A nanobody against a bacterial ACT domain-containing protein

The target was an ACT domain-containing protein from Pseudomonadota, possibly a single domain of it: MSDCASFTVARFTVLAEAYPGLLSRVLEPFAKRDLTPDRLRAQREGEYLRVEIGLDAMPVEMLHLVAGNLGQIVGVLRVEAMEGRHIRLAA

The starting binder was a nanobody of 117 residues: QVQLQESGGGLVQPGGSLRLSCAASGSTSSINDMGWYRQAPGKQRELVAAISRSGSPDYADSVKGRFTISRDNAKNTVYLQMNSLKPEDTAVYYCTAFALRERKAYWGQGTQVTVSS

Co-folded model of the target and the binder:
């Protein structure tokens, strides 16, 4: 085995309680892995914040790690991670 | 380009310990995360532990509390301390290093860990 890896387009959707510092905490798992989001959208929905993070090239092996990190943030209610070009609608 | 050299694998009895090392050489300034994956016969390759450039670790649930990953950036080396080993830990363990700017992941040749009486 040498130096090949699977890189994929990734989309993360986070539904969380809206509080100061939530967005900073959502971005930390990406910074930790030296991943710069290519797209970021956050929408306040009452007492909740819906955050969508997209990356054009992310190692497929890191999807599980990042989703796990996101799920451990205080106030996060749901994390969805999707690889490939499909856009997932929030449940 | 990066070369990874693993060491420390072998045969050990249940409850025993092993320490894996993985030294990176070559163009190491581009390395982001380093870590360990394992693959047992007939199973998919799975994460064991990962550690960020800044030293922040993550573990698979099956090894939490028993394994410890650490990293020495001056030596470009990652370590996996494996304690309380179980037969289920038997696998080939692969060191990996991710170089995101290059869009490459580097993998070692693997080292066998066998936990058996």
């Amino acid at each position: 085995m040498s130096d090949c890896a699977s890189f994929t387009v990734a989309r993360f959707t986070v539904l969380a309680e809206a509080y100061p510092g939530l967005l900073s905490r959502v971005l930390e798992p990406f910074a930790k892995r030296d991943l710069t989001p290519d797209r970021l959208r956050a929408q306040r929905e009452g007492e909740y914040l819906r955050v969508e993070i997209g990356l054009d090239a992310m190692p497929v092996e890191m999807l599980h790690l990042v989703a796990g990190n996101l799920g451990q943030i205080v106030g996060v209610l749901r994390v969805e991670a999707m690889e490939g070009r499909h856009i997932r609608l929030a449940a | 380009q990066v070369q990874l050299q693993e060491s420390g694998g072998g045969l050990v009895q249940p409850g025993g310990s092993l320490r894996l090392s993985c030294a990176a050489s070559g163009s190491t300034s581009s390395i982001n995360d380093m870590g360990w994956y394992r693959q047992a016969p007939g199973k998919q390759r799975e994460l064991v532990a990962a550690i960020s450039r800044s030293g922040s670790p993550d573990y698979a649930d099956s090894v939490k509390g028993r394994f410890t990953i650490s990293r020495d950036n001056a030596k470009n080396t990652v370590y996996l301390q494996m304690n309380s080993l179980k037969p289920e830990d038997t696998a080939v363990y692969y060191c990996t290093a991710f170089a995101l700017r290059e869009r490459k992941a580097y993998w070692g040749q693997g080292t066998q860990v066998t936990v058996s009486s």

The site included the target's helical residues K32 and R33, the loop from D34 to T36, and a stretch from D56 to L65, with F7 nearby. At the start, the binder's CDR1 and CDR2 loops met the charged target residues K32, R33 and D34, CDR3 covered a largely nonpolar patch around F7, L35, A57 and P59, and the framework rested against E61. Numbering is sequential along each chain and follows no antibody scheme. All structures and binding outcomes here were computed, and none was measured.

The first design swapped D to V at position 33, in CDR1, and was predicted to bind more weakly than the starting binder. The aspartate had formed a salt bridge with target R33 and touched M62. Valine cannot pair with a charge, which may explain why no reliable placement was found for this binder. The swap was set aside.

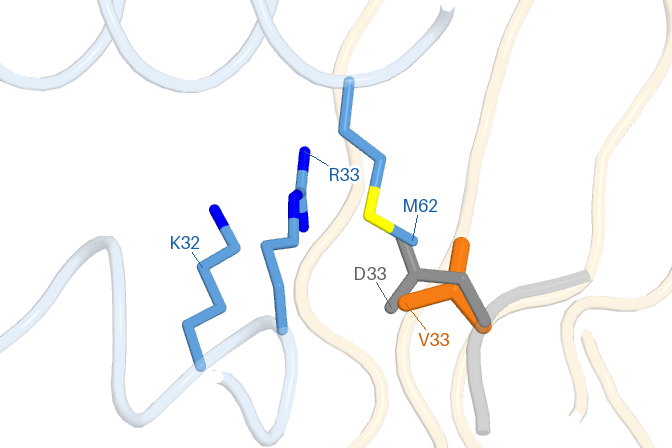
D to V at position 33, overlaid on the earlier pose, with the old side chain gray, the new one orange and target K32, R33 and M62 blue. Each close-up shows one of several predicted models, with close polar atoms joined by dashes; only those that persist from model to model count as bonds in the text.

The binder bearing both D to V at position 33 and L to F at position 100 was predicted to stick better than the starting design, and became the running best. V33 lacked the salt bridge but still touched target M62, while F100, in CDR3, met the same target residues as leucine had: F7, D34, L35 and P59. Binder Y37 gained a hydrogen bond to target E61, and S52 one to the backbone of K32, although other contacts with K32 were lost. The larger ring may have seated CDR3 well enough to offset the valine, but it was never tried without it.

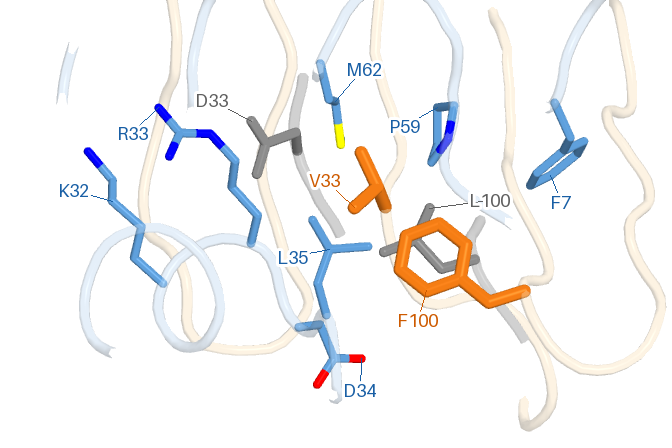
L to F at position 100 and D to V at position 33, with target F7, K32, R33, D34, L35, P59 and M62.

When R to Y at position 103 was introduced into the running best, predicted binding was greatly weakened. This CDR3 arginine had lain against target D56 and A57, and with tyrosine the binder had no dependable pose. A rigid ring may have fitted poorly where a flexible chain had followed the target's loop.

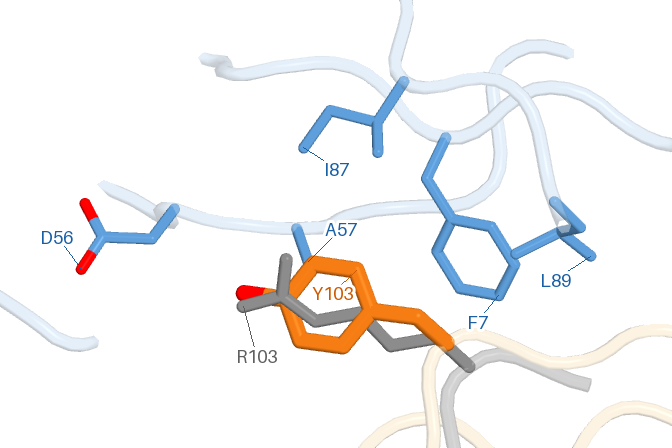
R to Y at position 103, with target F7, D56, A57, I87 and L89.

With R to D at position 103 applied, modelled binding was sharply reduced. The binder adopted a different pose, in which D103 formed a salt bridge with target R25. The original pose would have put the new carboxylate near target D56, so repulsion plausibly contributed.

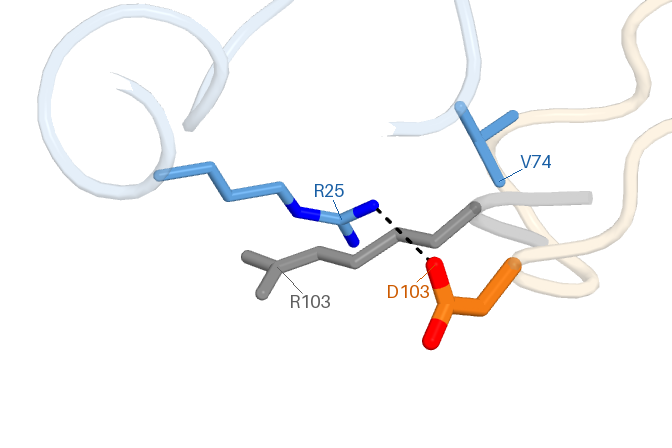
R to D at position 103, with target R25 and V74 and the earlier binder overlaid on the variant's pose.

With R to L at position 103, the computed complex seemed about as tightly bound as the running best. Leucine only grazed target F7, A57 and L89. A positive charge thus appeared dispensable in this design, perhaps because leucine could stand in for the aliphatic part of arginine. The running best kept R103.

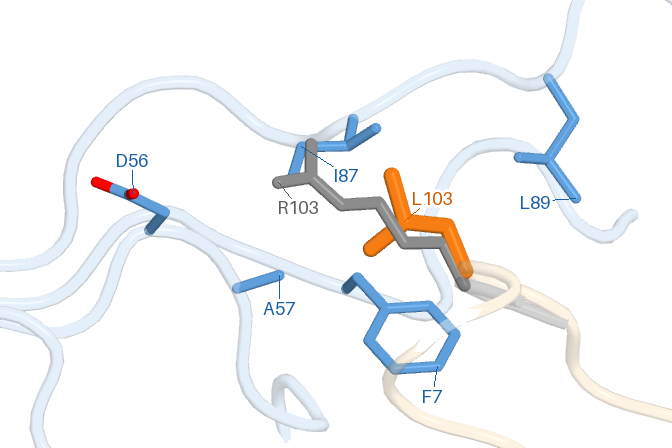
R to L at position 103, with target F7, D56, A57, I87 and L89.

The next design combined D to Q at position 58 with F to Y at position 98, and was predicted to bind far more weakly than the running best. Binder D58 had paired with target R33 and touched L65, while F98 had rested on target F7 and P59. The variant could not be placed with confidence. Either the lost charge or the hydroxyl added at a nonpolar contact could have been responsible.

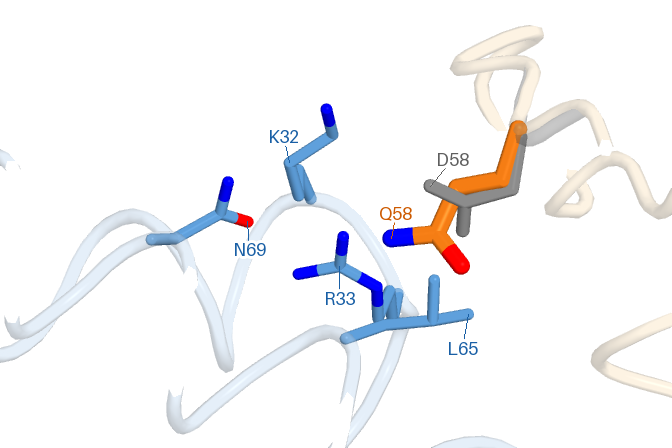
D to Q at position 58, overlaid on the earlier pose, with target K32, R33, L65 and N69.

The binder bearing F to Q at position 100 was expected to stick better than the running best, and replaced it. Glutamine gave up the ring's contacts with target F7, D34 and P59, stayed against L35, and made a hydrogen bond to the backbone of T36. Binder N32 also gained a hydrogen bond to the backbone of target D34, and binder F98 spread onto L35 and A57. The amide apparently satisfied an exposed backbone group while leaving the nonpolar patch to F98.

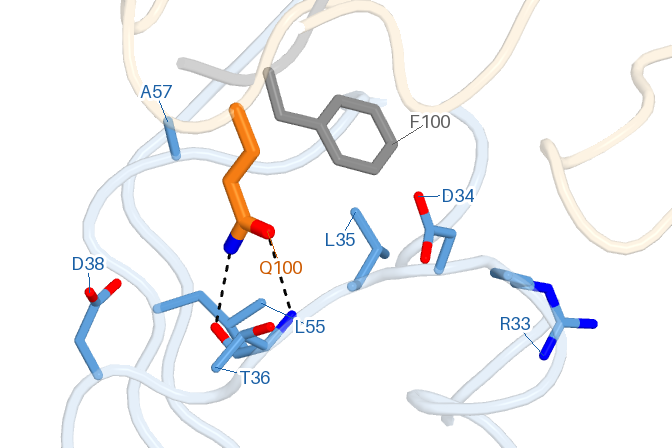
F to Q at position 100, with target R33, D34, L35, T36, D38, L55 and A57.

When S to T at position 56 was introduced into this new running best, predicted binding was greatly weakened. The CDR2 serine had sat against target K32 and hydrogen-bonded to its backbone. The variant took another pose, with T56 against target Y48 and joined to it by a backbone hydrogen bond. Threonine keeps the hydroxyl, so its branching close to the main chain may have been the difficulty.

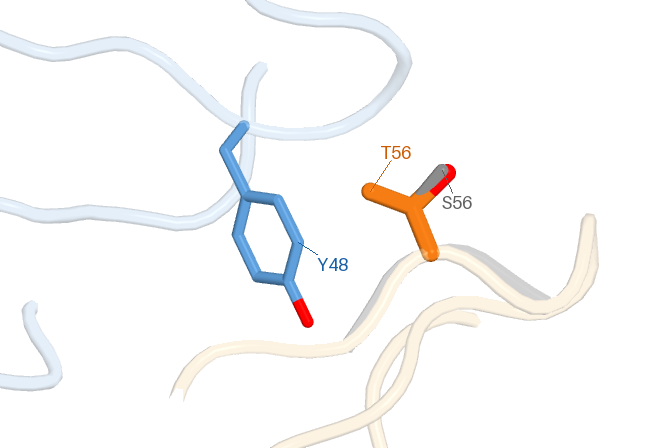
S to T at position 56, with target Y48 and the earlier binder overlaid on the variant's pose.

With R to Y at position 103 applied, now alongside Q100, modelled binding was again sharply reduced. By now the arginine had added a salt bridge with target D56 to its packing against D56 and A57. Tyrosine could not supply that pairing, and it lay against target R25 and V74 in a different pose.

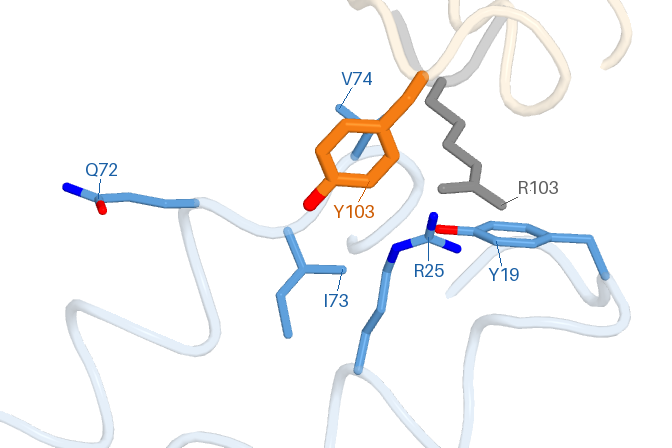
R to Y at position 103, with target Y19, R25, Q72, I73 and V74 and the earlier binder overlaid on the variant's pose.

With N to Y at position 32, the computed complex seemed much more loosely bound. The CDR1 asparagine had hydrogen-bonded to both the side chain and the backbone of target D34, whereas the tyrosine variant found no convincing placement. A bulky ring probably could not reproduce the close fit of the small amide.

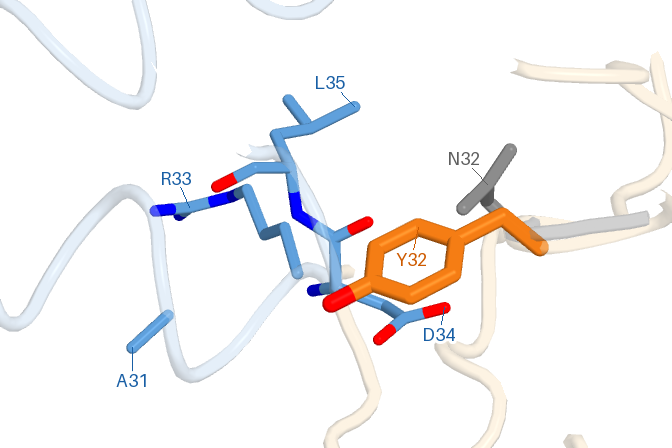
N to Y at position 32, overlaid on the earlier pose, with target A31, R33, D34 and L35.

A design swapping R to N at position 103 was predicted to bind far more weakly than the running best. Its pose changed, and N103 hydrogen-bonded to target R25 instead of meeting D56 and A57. Short and neutral, asparagine presumably offered neither the reach nor the charge of arginine.

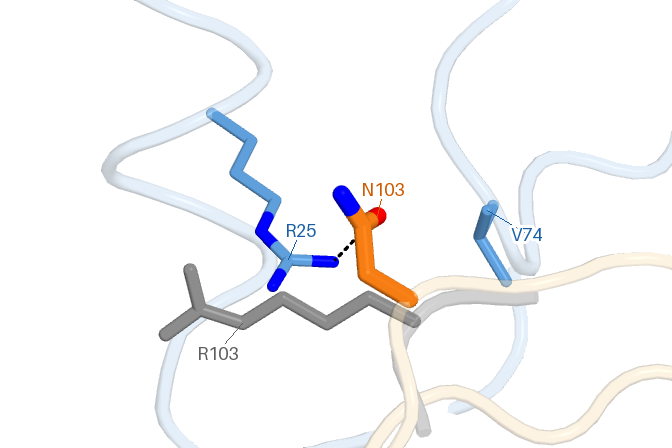
R to N at position 103, with target R25 and V74 and the earlier binder overlaid on the variant's pose.

The binder bearing N to D at position 32 and R to M at position 103 was expected to stick far worse than the running best. In a shifted pose, D32 sat close to the like charge of target E17, M103 lay against target Y19 and V74, and contacts with target K32, R33 and E61 were lost. Aspartate may have been repelled by target D34, and methionine could not pair with D56, but the two effects could not be separated.

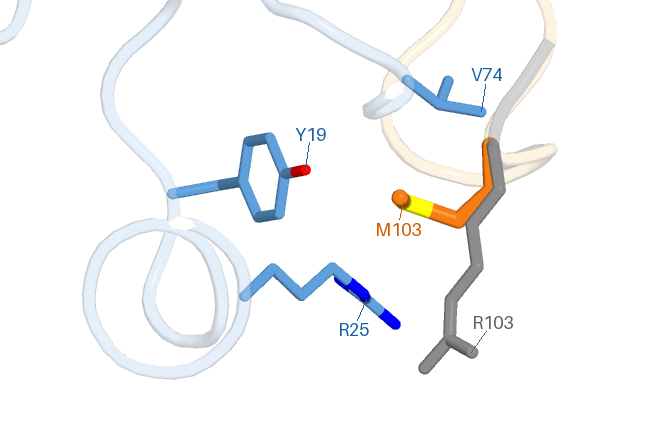
R to M at position 103, with target Y19, R25 and V74 and the earlier binder overlaid on the variant's pose.

When F to L at position 98 and R to E at position 103 were introduced together, predicted binding was greatly weakened. F98 had covered target F7, L35, A57, M58 and P59. The variant docked differently, with L98 on target G75 and E103 paired with target R25. This echoed the earlier aspartate at position 103 and suggested that an acid there was unwelcome beside target D56, though the lost ring may also have mattered.

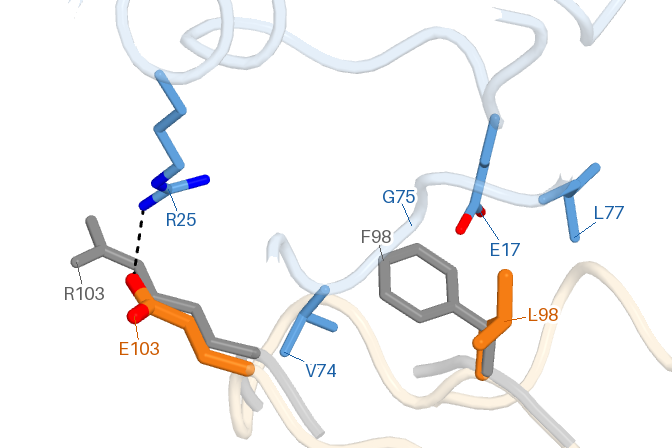
F to L at position 98 and R to E at position 103, with target E17, R25, V74, G75 and L77 and the earlier binder overlaid on the variant's pose.

With N to T at position 32 applied, modelled binding was much reduced. The binder shifted, T32 hydrogen-bonded to target E17 in place of D34, and binder F98 lost touch with target A57 and M58. Being small and polar was apparently not enough without the geometry of the amide.

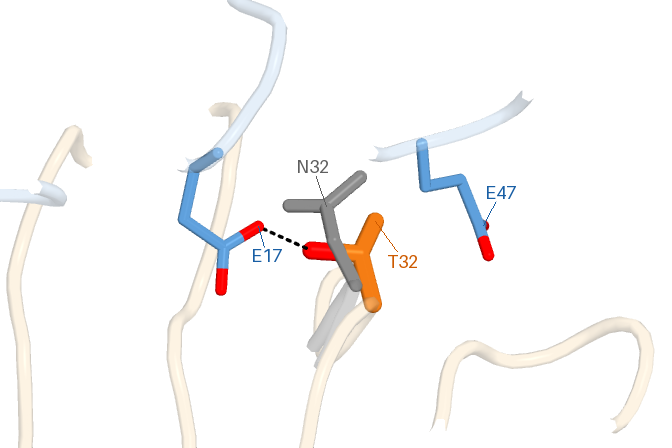
N to T at position 32, with target E17 and E47 and the earlier binder overlaid on the variant's pose.

With S to N at position 56, the computed complex seemed about as tightly bound as before. Asparagine stayed against target K32 without the hydrogen bond to its backbone. That bond therefore looked dispensable, which fitted the idea that threonine had suffered from its shape. The running best kept S56.

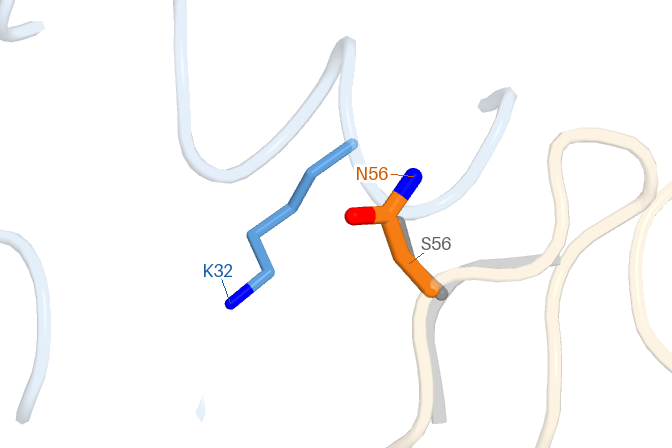
S to N at position 56, with target K32.

A design combining S to D at position 56 with F to L at position 98 was predicted to bind far more weakly than the running best. The new aspartate still touched target K32, but L98 reached only P59 of the target patch that phenylalanine had covered. Binder D58 gained a salt bridge with target K32, while R103 traded its salt bridge with target D56 for a backbone hydrogen bond. The shrunken nonpolar contact was a plausible cause, although neither swap was tried alone.

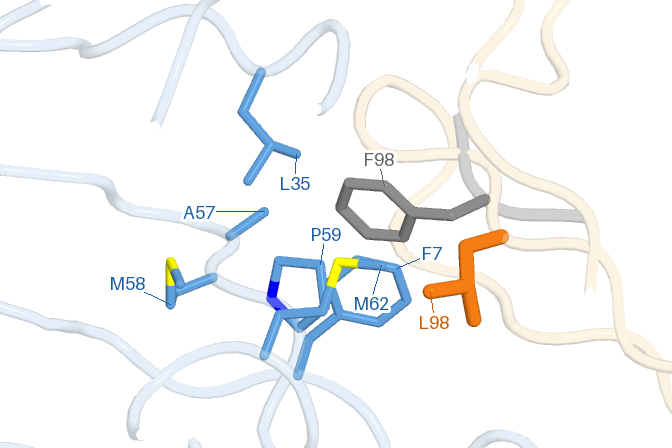
F to L at position 98, with target F7, L35, A57, M58, P59 and M62.

The binder bearing A to I at position 99 was predicted to stick better than the running best, and took its place. Neither side chain made lasting contact with the target, so the contacts did not explain the gain. The larger, branched residue may have steadied CDR3 between F98 and Q100.

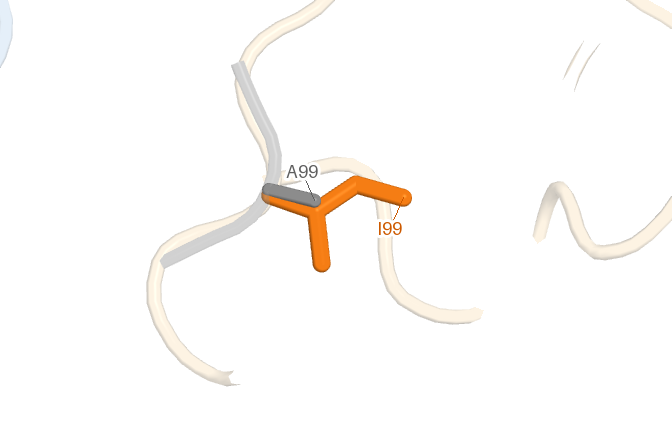
A to I at position 99, with no target residue near enough to be drawn.

When S to V at position 52 was introduced into that design, predicted binding was greatly weakened. The CDR2 serine had hydrogen-bonded to the backbone of target K32 and touched R33. Valine touched K32, R33 and D34 but had no hydroxyl, and broader contact on this charged surface apparently could not repay the lost bond.

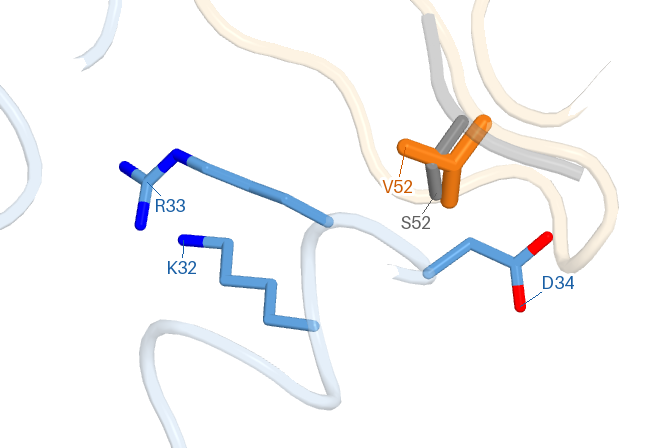
S to V at position 52, with target K32, R33 and D34.

The best design overall carried D to V at position 33, A to I at position 99 and L to Q at position 100, the last by way of phenylalanine. It was predicted to bind far better than the starting binder, with a confidently modelled interface. Its sequence was: QVQLQESGGGLVQPGGSLRLSCAASGSTSSINVMGWYRQAPGKQRELVAAISRSGSPDYADSVKGRFTISRDNAKNTVYLQMNSLKPEDTAVYYCTAFIQRERKAYWGQGTQVTVSS

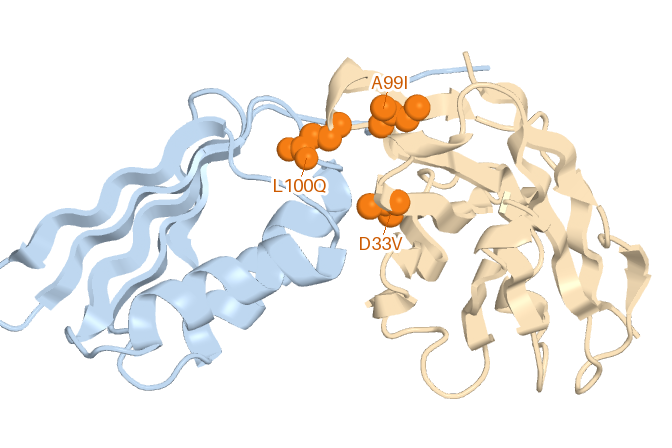
The whole final complex, with the target pale blue, the binder pale orange and the side chains that differ from the start as orange spheres.

Against this target, the predictions favored closely fitted polar groups along the stretch from K32 to T36. On the binder, these were asparagine at position 32 bonding to target D34, serine at 52 bonding to the backbone of K32, and glutamine at 100 reaching the backbone of T36. Binder R53 and D58 supplied opposite charges for target D34 and R33. The best predictions also had phenylalanine at 98 across the nonpolar patch, isoleucine beside it at 99, arginine at 103 paired with target D56, and framework Y37 against target E61. Valine at 33 rested on target M62, but was favored only in company with a swap at position 100.

The predictions tolerated asparagine at 56 and, before the salt bridge to target D56 had formed, leucine at 103. They disfavored acidic, aromatic or short polar side chains at 103, every replacement tried for the asparagine at 32, and side chains branching near the backbone at 52 and 56. Designs that altered binder D58 or F98 also fared badly, though always with a second swap present, so the predictions favored leaving both in place.